Binder variants against a lipoyl-binding domain

The target is a lipoyl-binding domain-containing protein from Actinomycetota.

Target sequence: MLTKIKMPRVGENVNSVFIIEIKAEIGQQINAGDILLSVETDKATIDVESPVSGKILEFLVKINDEIAPGDSYATIETA

Starting minibinder: SNGNYEDMTFEELVREVSRLFADIVREDGVTTEAQARAAMRRRMSNARDQELLGRAMDEVFSQIEILNQ

Here is the predicted structure of the unmutated complex.
């Protein structure tokens, strides 16, 4: 089953984040709770965890991209 | 059932839902959010568990989009 993962809300009144590091690889099996990337906000650097388990098929973002909460950043094959 | 979900933080409940989702996808072959939610509810024995996990289900599904391809 193909699933896109979205950037969560990382803080009250945070409307965008910058991608500073991608911490997983295409083809990697990940579990829910594994850190996939780090982002920078105006307030902090935050690690972003996967909400689901599966295999990473694609990252939809690259380092230095600016995205908003709710934007998709990866595609995962679940099961 | 006594207290397992009642003693969990919201973050712990979200992780529990994530584990259930992985199991349901593997075991039941669900392909939609509605099917996944229904399968999870069938594994819940009472209305209190359904309410506690229901909020956690909403959180998990807010962070994903299941594709129909």
């Amino acid at each position: 089953m193909l699933t896109k993962i979205k950037m969560p809300r990382v803080g009250e009144n945070v409307n965008s984040v910058f991608i500073i590091e991608i911490k997983a690889e295409i083809g990697q099996q990940i579990n829910a709770g594994d850190i996939l990337l780090s982002v920078e906000t105006d307030k902090a650097t935050i690690d972003v965890e996967s909400p689901v388990s599966g295999k990473i098929l694609e990252f939809l973002v690259k380092i230095n991209d600016e995205i908003a909460p709710g934007d998709s950043y990866a595609t995962i094959e679940t099961a | 059932s006594n207290g397992n979900y009642e003693d969990m933080t919201f973050e712990e409940l979200v992780r529990e839902v994530s584990r259930l989702f992985a199991d349901i996808v593997r075991e039941d072959g669900v392909t939609t959010e509605a099917q996944a939610r229904a399968a999870m509810r069938r594994r819940m024995s009472n209305a209190r568990d359904q309410e506690l996990l229901g909020r956690a289900m909403d959180e998990v599904f807010s962070q994903i989009e299941i594709l129909n391809q």

Every structure and binding outcome here comes from computation, not from experiment.

1. Q: The starting design is the first reference. In its strand, Ile64 rests against target Thr3 and Val52, and Glu65 shares a backbone hydrogen bond with target Lys4. What do the swaps Ile64Glu and Glu65Tyr do? A: Predicted binding is much weaker, and the binder has no reliable placement. A charge beside nonpolar target Val52 is a plausible cause, though the swaps are not tested separately.

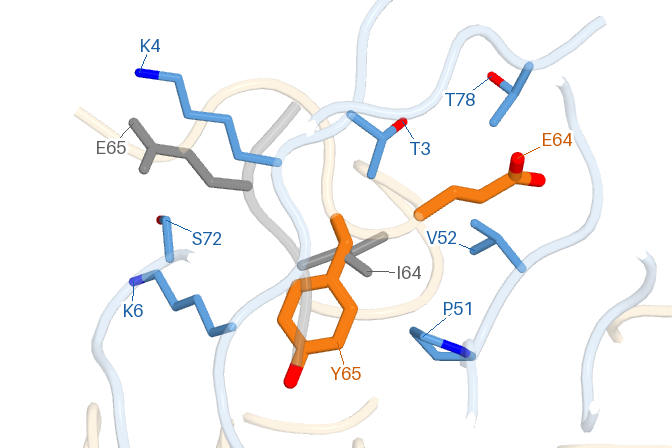
Ile64Glu and Glu65Tyr near target Thr3, Lys4 and Val52, with old side chains gray, new ones orange and target residues blue. The close-ups each come from a single predicted structure, whose polar contacts are dashed; the text goes by what most predictions agree on, which may be fewer bonds.

2. Q: Binder Ala22, in the first helix, grazes target Ser53, while binder Glu65 pairs with target Lys4. What about Ala22Gly with Glu65Ala? A: Predicted binding is about the same, so the reference stays. Gly22 makes no steady contact, and Ala65 keeps the backbone bond, which apparently does not need the glutamate side chain.

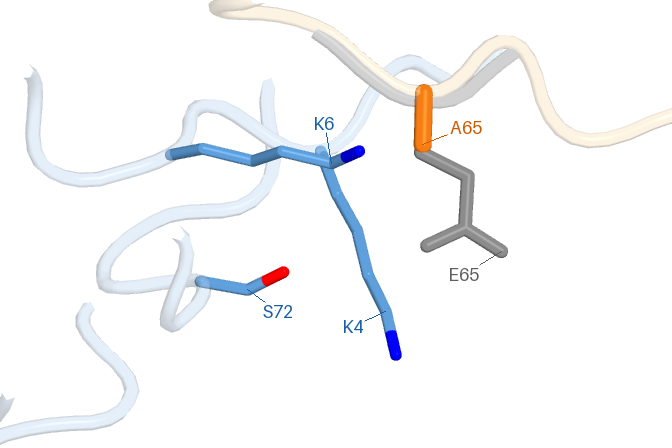
Glu65Ala with target Lys4, Lys6 and Ser72.

3. Q: How do Ile64Phe and Glu65Asn fare, where the binder's strand meets target Thr3, Val52 and Lys4? A: They make predicted binding far weaker, leaving no trustworthy pose. Since position 65 accepts alanine, suspicion leans toward the phenylalanine ring, which may not fit the isoleucine's space.

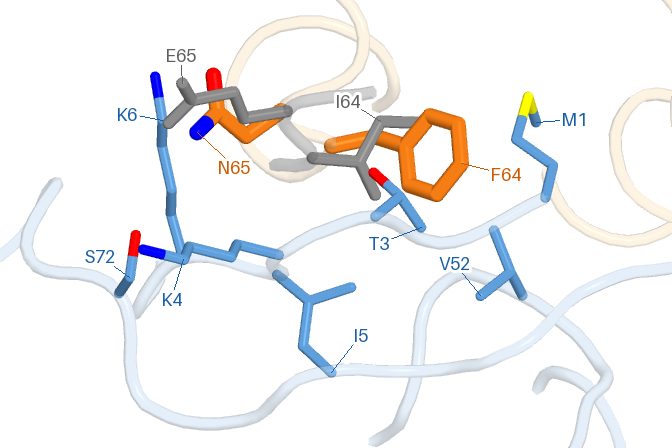
Ile64Phe and Glu65Asn with target Thr3, Lys4 and Val52.

4. Q: The binder's helical Ser18 hydrogen-bonds to the backbone of target Pro51, its loop residue Thr31 brushes target Met1, and its Ile64 meets target Thr3 and Val52. What follows from Ser18Leu, Thr31Phe and Ile64Trp? A: Much weaker predicted binding, with the docking uncertain. Leucine lacks serine's hydroxyl, and all three swaps add bulk, so any could contribute.

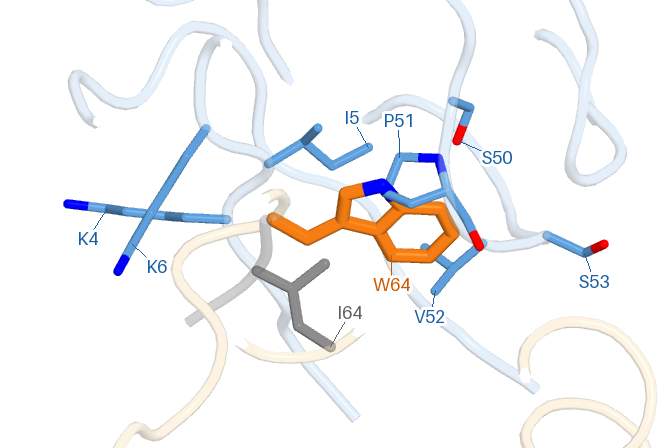
Ile64Trp, overlaid on the reference pose, near target Pro51 and Val52.

5. Q: Arg26, in the binder's first helix, only just reaches target Ala79. What if Arg26Tyr accompanies Ile64Trp, at the contact with target Thr3 and Val52? A: Predicted binding is again far weaker, and no convincing complex forms. The swap shared with round 4 suggests that tryptophan is too large for position 64.

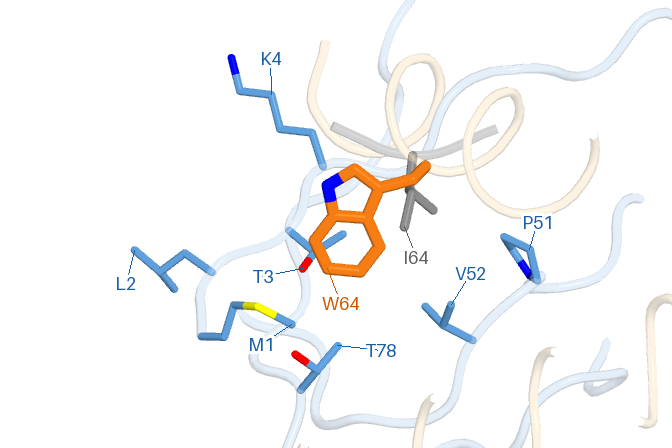
Ile64Trp, overlaid on the reference pose, near target Thr3 and Val52.

6. Q: Just past the strand, binder Leu67 lies against target Leu2 and Lys4 and forms a backbone hydrogen bond with that Leu2. What does Leu67Val do alongside Ala22Arg, at the light contact with target Ser53? A: Predicted binding hardly changes, and neither swap is kept. Val67 preserves the leucine's contacts, suggesting that a smaller aliphatic group suffices. Arg22 now leans on target Ser53 without evident benefit.

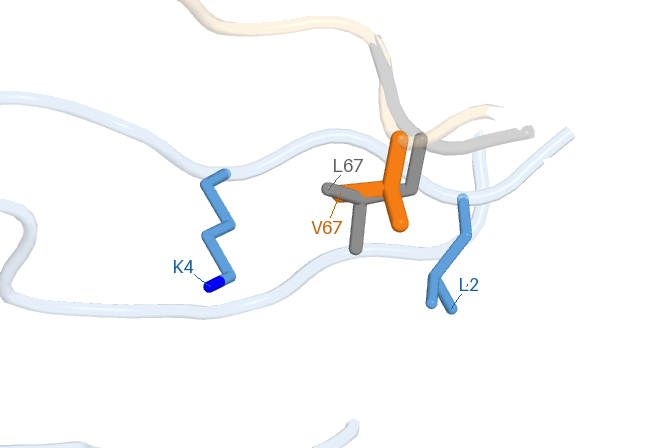
Leu67Val with target Leu2 and Lys4.

7. Q: On the binder's first helix, Phe21 touches target Met1 and Val52, and Val25 touches target Met1, Thr78 and Ala79. What happens with Phe21Ile, Val25Leu and, beside target Leu2 and Lys4, Leu67Pro? A: Predicted binding becomes much weaker, with no dependable pose. Proline has no backbone NH to donate, which could break the pairing with target Leu2, though the reshaped helix face may also matter.

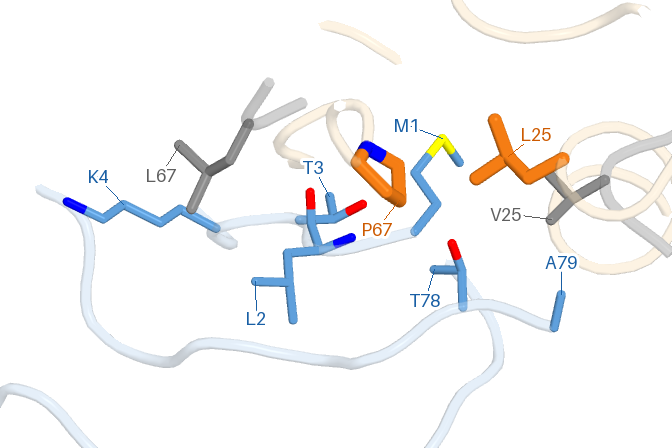
Val25Leu and Leu67Pro, overlaid on the reference pose, with target Met1, Leu2 and Thr78.

8. Q: Binder Gln63 ends the third helix, bonding backbone to backbone with target Lys6 and touching target Pro8 and Pro51. Binder Val25 and strand residue Ile66 both contact target Met1. How do Val25Leu, Gln63Trp and Ile66Trp fare? A: Predicted binding is far weaker, and the binder's position is unresolved. Three larger side chains may crowd the interface and hold the backbones apart.

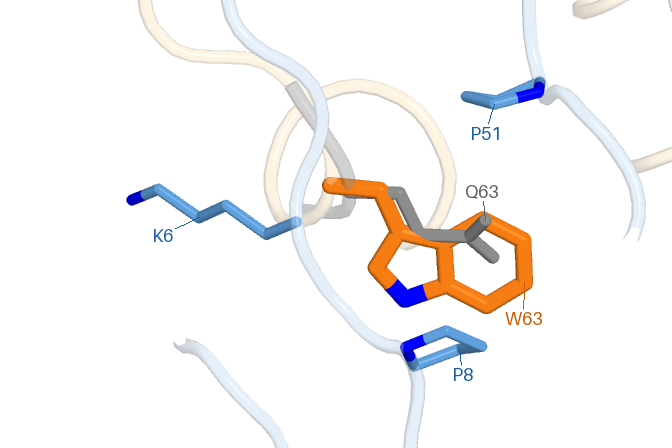
Gln63Trp with target Lys6, Pro8 and Pro51.

9. Q: The binder's loop residue Val30 skims target Met1, its third-helix Val60 skims target Pro51 and Val52, and its Leu67 lies on target Leu2 and Lys4. What about Val30Gln, Val60Phe and Leu67Ile? A: Predicted binding is stronger, and this becomes the reference. Phe60 settles against target Pro51 and Val52, while Gln30 and Ile67 make the same contacts as their predecessors. Binder Thr31 gains packing with target Met1, and binder Ile64 loses it with target Val52. This round alone cannot say which swap helps.

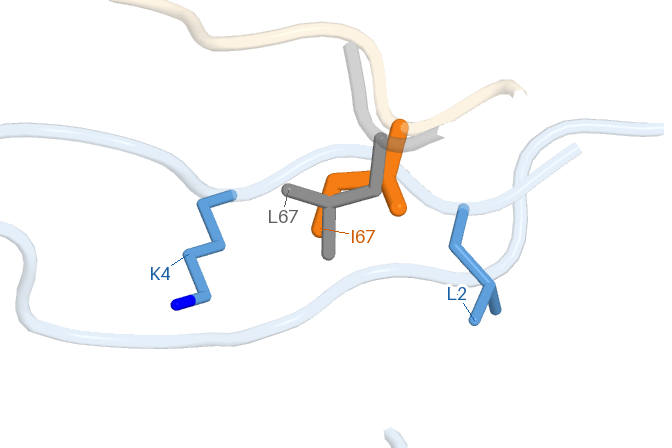
Leu67Ile with target Leu2 and Lys4.

10. Q: Arg15, in the binder's first helix, forms a salt bridge with target Glu49. Binder Ile64 now touches target Thr3 and Pro51, and binder Ile67 touches target Leu2 and Lys4. What do Arg15Thr, Ile64Met and Ile67Leu do? A: They give weaker predicted binding. Leu67 keeps its contacts, but Thr15 loses the bridge and Met64 retains only target Thr3. Either loss could be responsible.

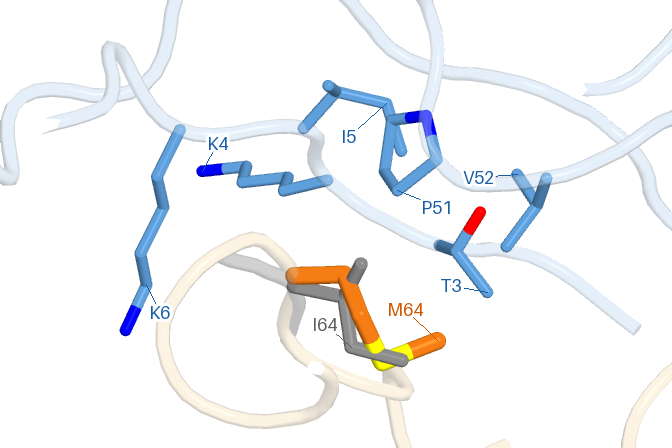
Ile64Met with target Thr3, Pro51 and Val52.

11. Q: Binder Gln30 grazes target Met1, while binder Glu65 and Ile67 pair with target Lys4 and Leu2, respectively. What comes of Gln30Leu, Glu65Asp and Ile67Trp? A: Predicted binding is much weaker, despite intact backbone bonds and a new salt bridge from Asp65 to target Lys6. Trp67 loses the packing against target Lys4, as does binder Thr31 against target Met1, perhaps outweighing the added charge pair.

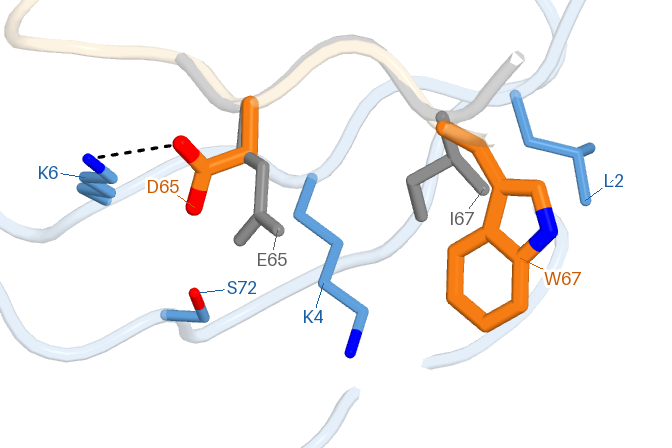
Glu65Asp and Ile67Trp with target Leu2, Lys4 and Lys6.

12. Q: Binder Arg15 bridges to target Glu49, and binder Ile66 sits against target Met1. How about Arg15Asn with Ile66Tyr? A: The result is far weaker predicted binding and no reliable pose. Asparagine cannot supply the positive charge, and tyrosine may fit poorly beside target Met1.

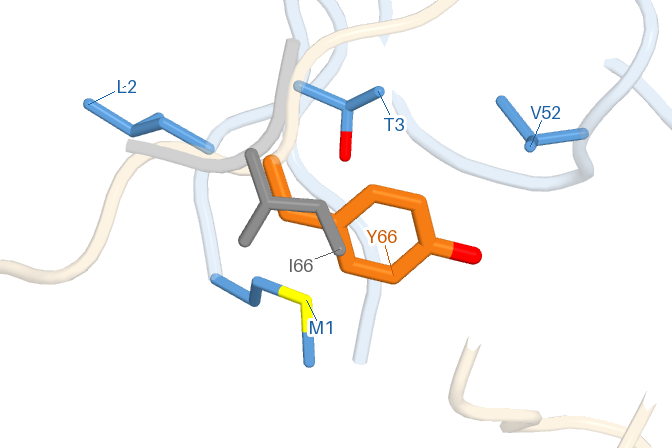
Ile66Tyr with target Met1, Leu2 and Thr3.

13. Q: Arg15Thr and Ser18Phe change the binder's polar contacts with target Glu49 and the backbone of target Pro51. What is their effect? A: Predicted binding is much weaker. Thr15 has no steady partner, and Phe18 presses against target Pro51 without the hydrogen bond. The drop exceeds that of round 10, which also includes Arg15Thr, hinting that the small hydroxyl at position 18 matters.

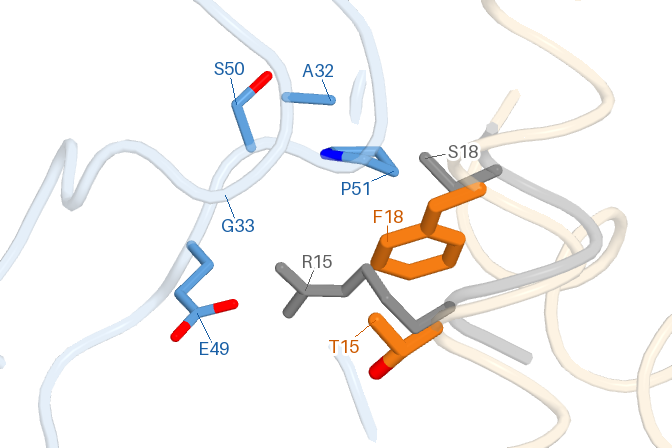
Arg15Thr and Ser18Phe with target Glu49 and Pro51.

14. Q: Binder Ile64 contacts target Thr3 and Pro51, and binder Ile67 contacts target Leu2 and Lys4. What do Ile64Glu and Ile67Trp bring? A: Far weaker predicted binding, without a credible docking. Each swap has appeared in another much weaker variant, so both charge at 64 and bulk at 67 remain suspects.

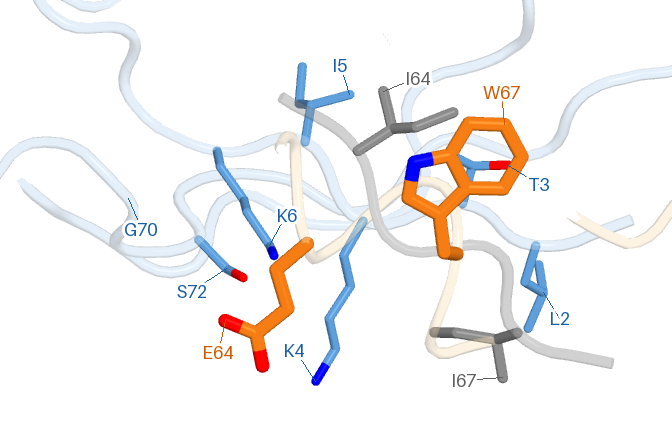
Ile64Glu and Ile67Trp, overlaid on the reference pose, with target Leu2, Thr3 and Lys4.

15. Q: What happens when Arg15Gly, Glu65Tyr and Ile67Trp replace the binder's partners for target Glu49, Lys4 and Leu2? A: Predicted binding turns much weaker. Tyr65 and Trp67 keep the earlier contacts, while Gly15 loses the salt bridge. Glycine may also loosen the helix, but the contacts alone do not clearly explain so large a drop.

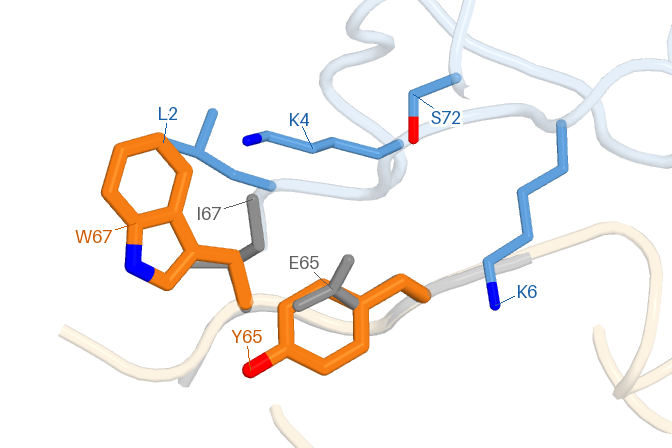
Glu65Tyr and Ile67Trp with target Leu2, Lys4 and Lys6.

16. Q: In the reference, Phe21 touches target Val52, Gln63 meets target Lys6 and Pro8, and Ile66 touches target Met1. How do Phe21Ser, Gln63Ser and Ile66Tyr fare? A: Predicted binding is far weaker, with no secure placement. The serines probably remove useful packing surface, and position 66 again carries a ring that may not fit.

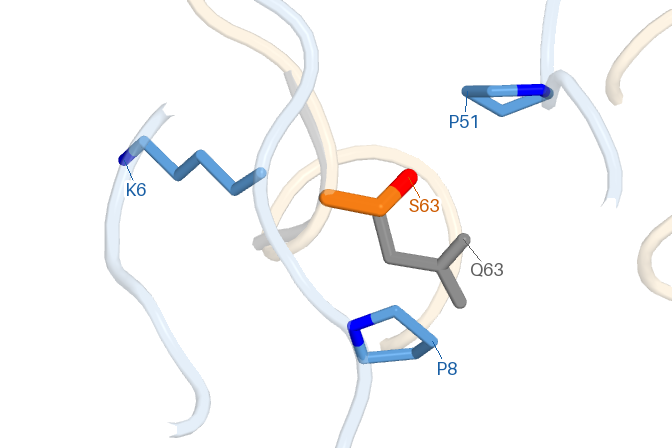
Gln63Ser with target Lys6, Pro8 and Pro51.

17. Q: Binder Val25 nestles among target Met1, Thr78 and Ala79, and binder Thr31 also rests on that Met1. What about Val25Met and Thr31Met? A: Predicted binding is weaker. Met25 keeps only target Met1, which Met31 scarcely reaches. Short, branched side chains seem to fit here better than long, flexible ones.

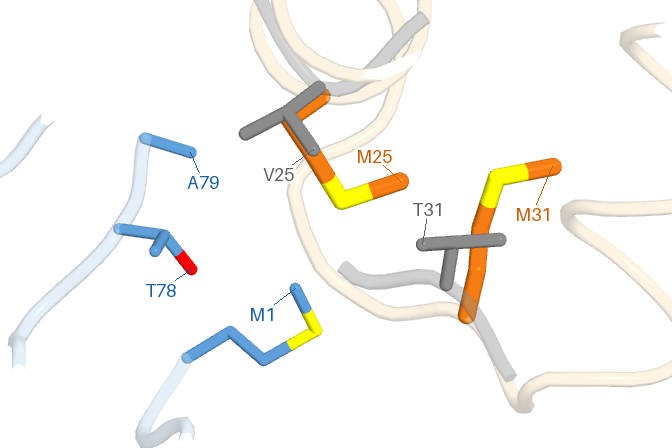
Val25Met and Thr31Met with target Met1, Thr78 and Ala79.

18. Q: Binder Phe60 lies on target Pro51 and Val52, and binder Ile67 on target Leu2 and Lys4. What follows when Phe60Val and Ile67Leu return both to their starting residues? A: Predicted binding is stronger, making this the reference. Leu67 keeps the same contacts, Val60 touches only lightly, and binder Thr31 loses its packing with target Met1. However, binder Phe21 gains target Thr78 and binder Ile64 regains target Val52, so the smaller residue at 60 may let them seat better. Only Val30Gln now differs from the start, which credits it with the net gain, although Gln30 has no steady target contact.

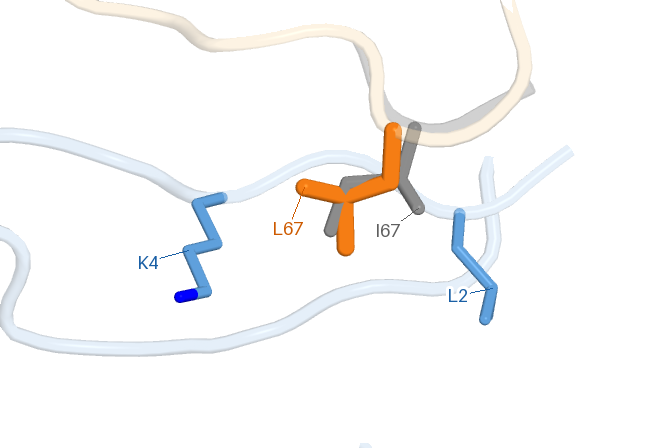
Ile67Leu with target Leu2 and Lys4.

19. Q: Neither Glu11, in the binder's first helix, nor Gln30, in its loop, contacts the target steadily. What do Glu11Asp and Gln30Ala do? A: They make predicted binding stronger, and both are kept. Asp11 still has no steady partner and Ala30 only brushes target Met1, so the contacts do not explain the gain.

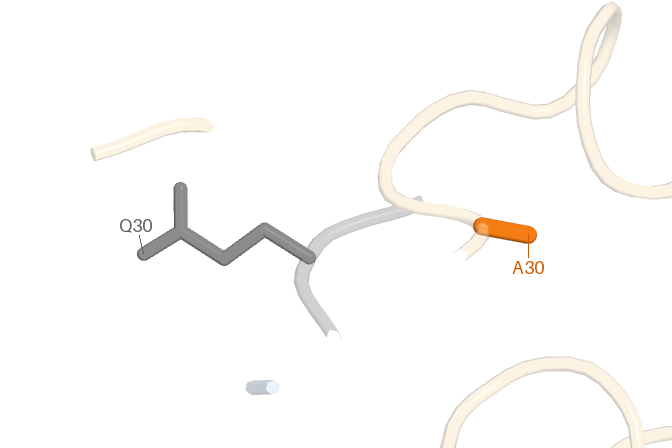
Gln30Ala, with the previous binder overlaid on the new pose and no target residue close enough to draw.

The best design is that of round 19, with much stronger predicted binding than the start, from which it differs only by Glu11Asp and Val30Ala.

Final sequence: SNGNYEDMTFDELVREVSRLFADIVREDGATTEAQARAAMRRRMSNARDQELLGRAMDEVFSQIEILNQ

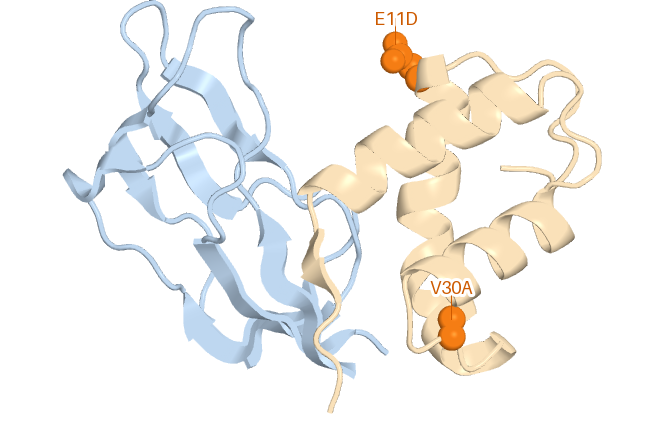
The final complex, with the target pale blue, the binder pale orange and side chains that differ from the start as orange spheres.

The predictions favor a binder that pairs its backbone with the target's first strand, joining binder positions 63, 65 and 67 to target Lys6, Lys4 and Leu2. Along this stretch they favor Gln63 against target Pro8 and Pro51, Ile64 against target Thr3, Pro51 and Val52, and Ile66 against target Met1. Position 67 suits leucine or a similar aliphatic residue, while position 65 tolerates alanine.

On the binder's first helix, they favor Ser18 for its hydrogen bond to target Pro51, with Phe21 and compact Val25 covering the patch around target Met1 and Thr78. Binder Arg15 is less certain: every variant replacing it has weaker predicted binding, but each carries other swaps, and its salt bridge is not among the final design's main contacts. At the binder's margins, Asp11, Ala30 and Val60 are the favored combination.

Judging from swaps made in groups, the predictions disfavor charge at binder position 64, aromatic rings at 64 or 66, proline or tryptophan at 67, and larger side chains at 18 or 25.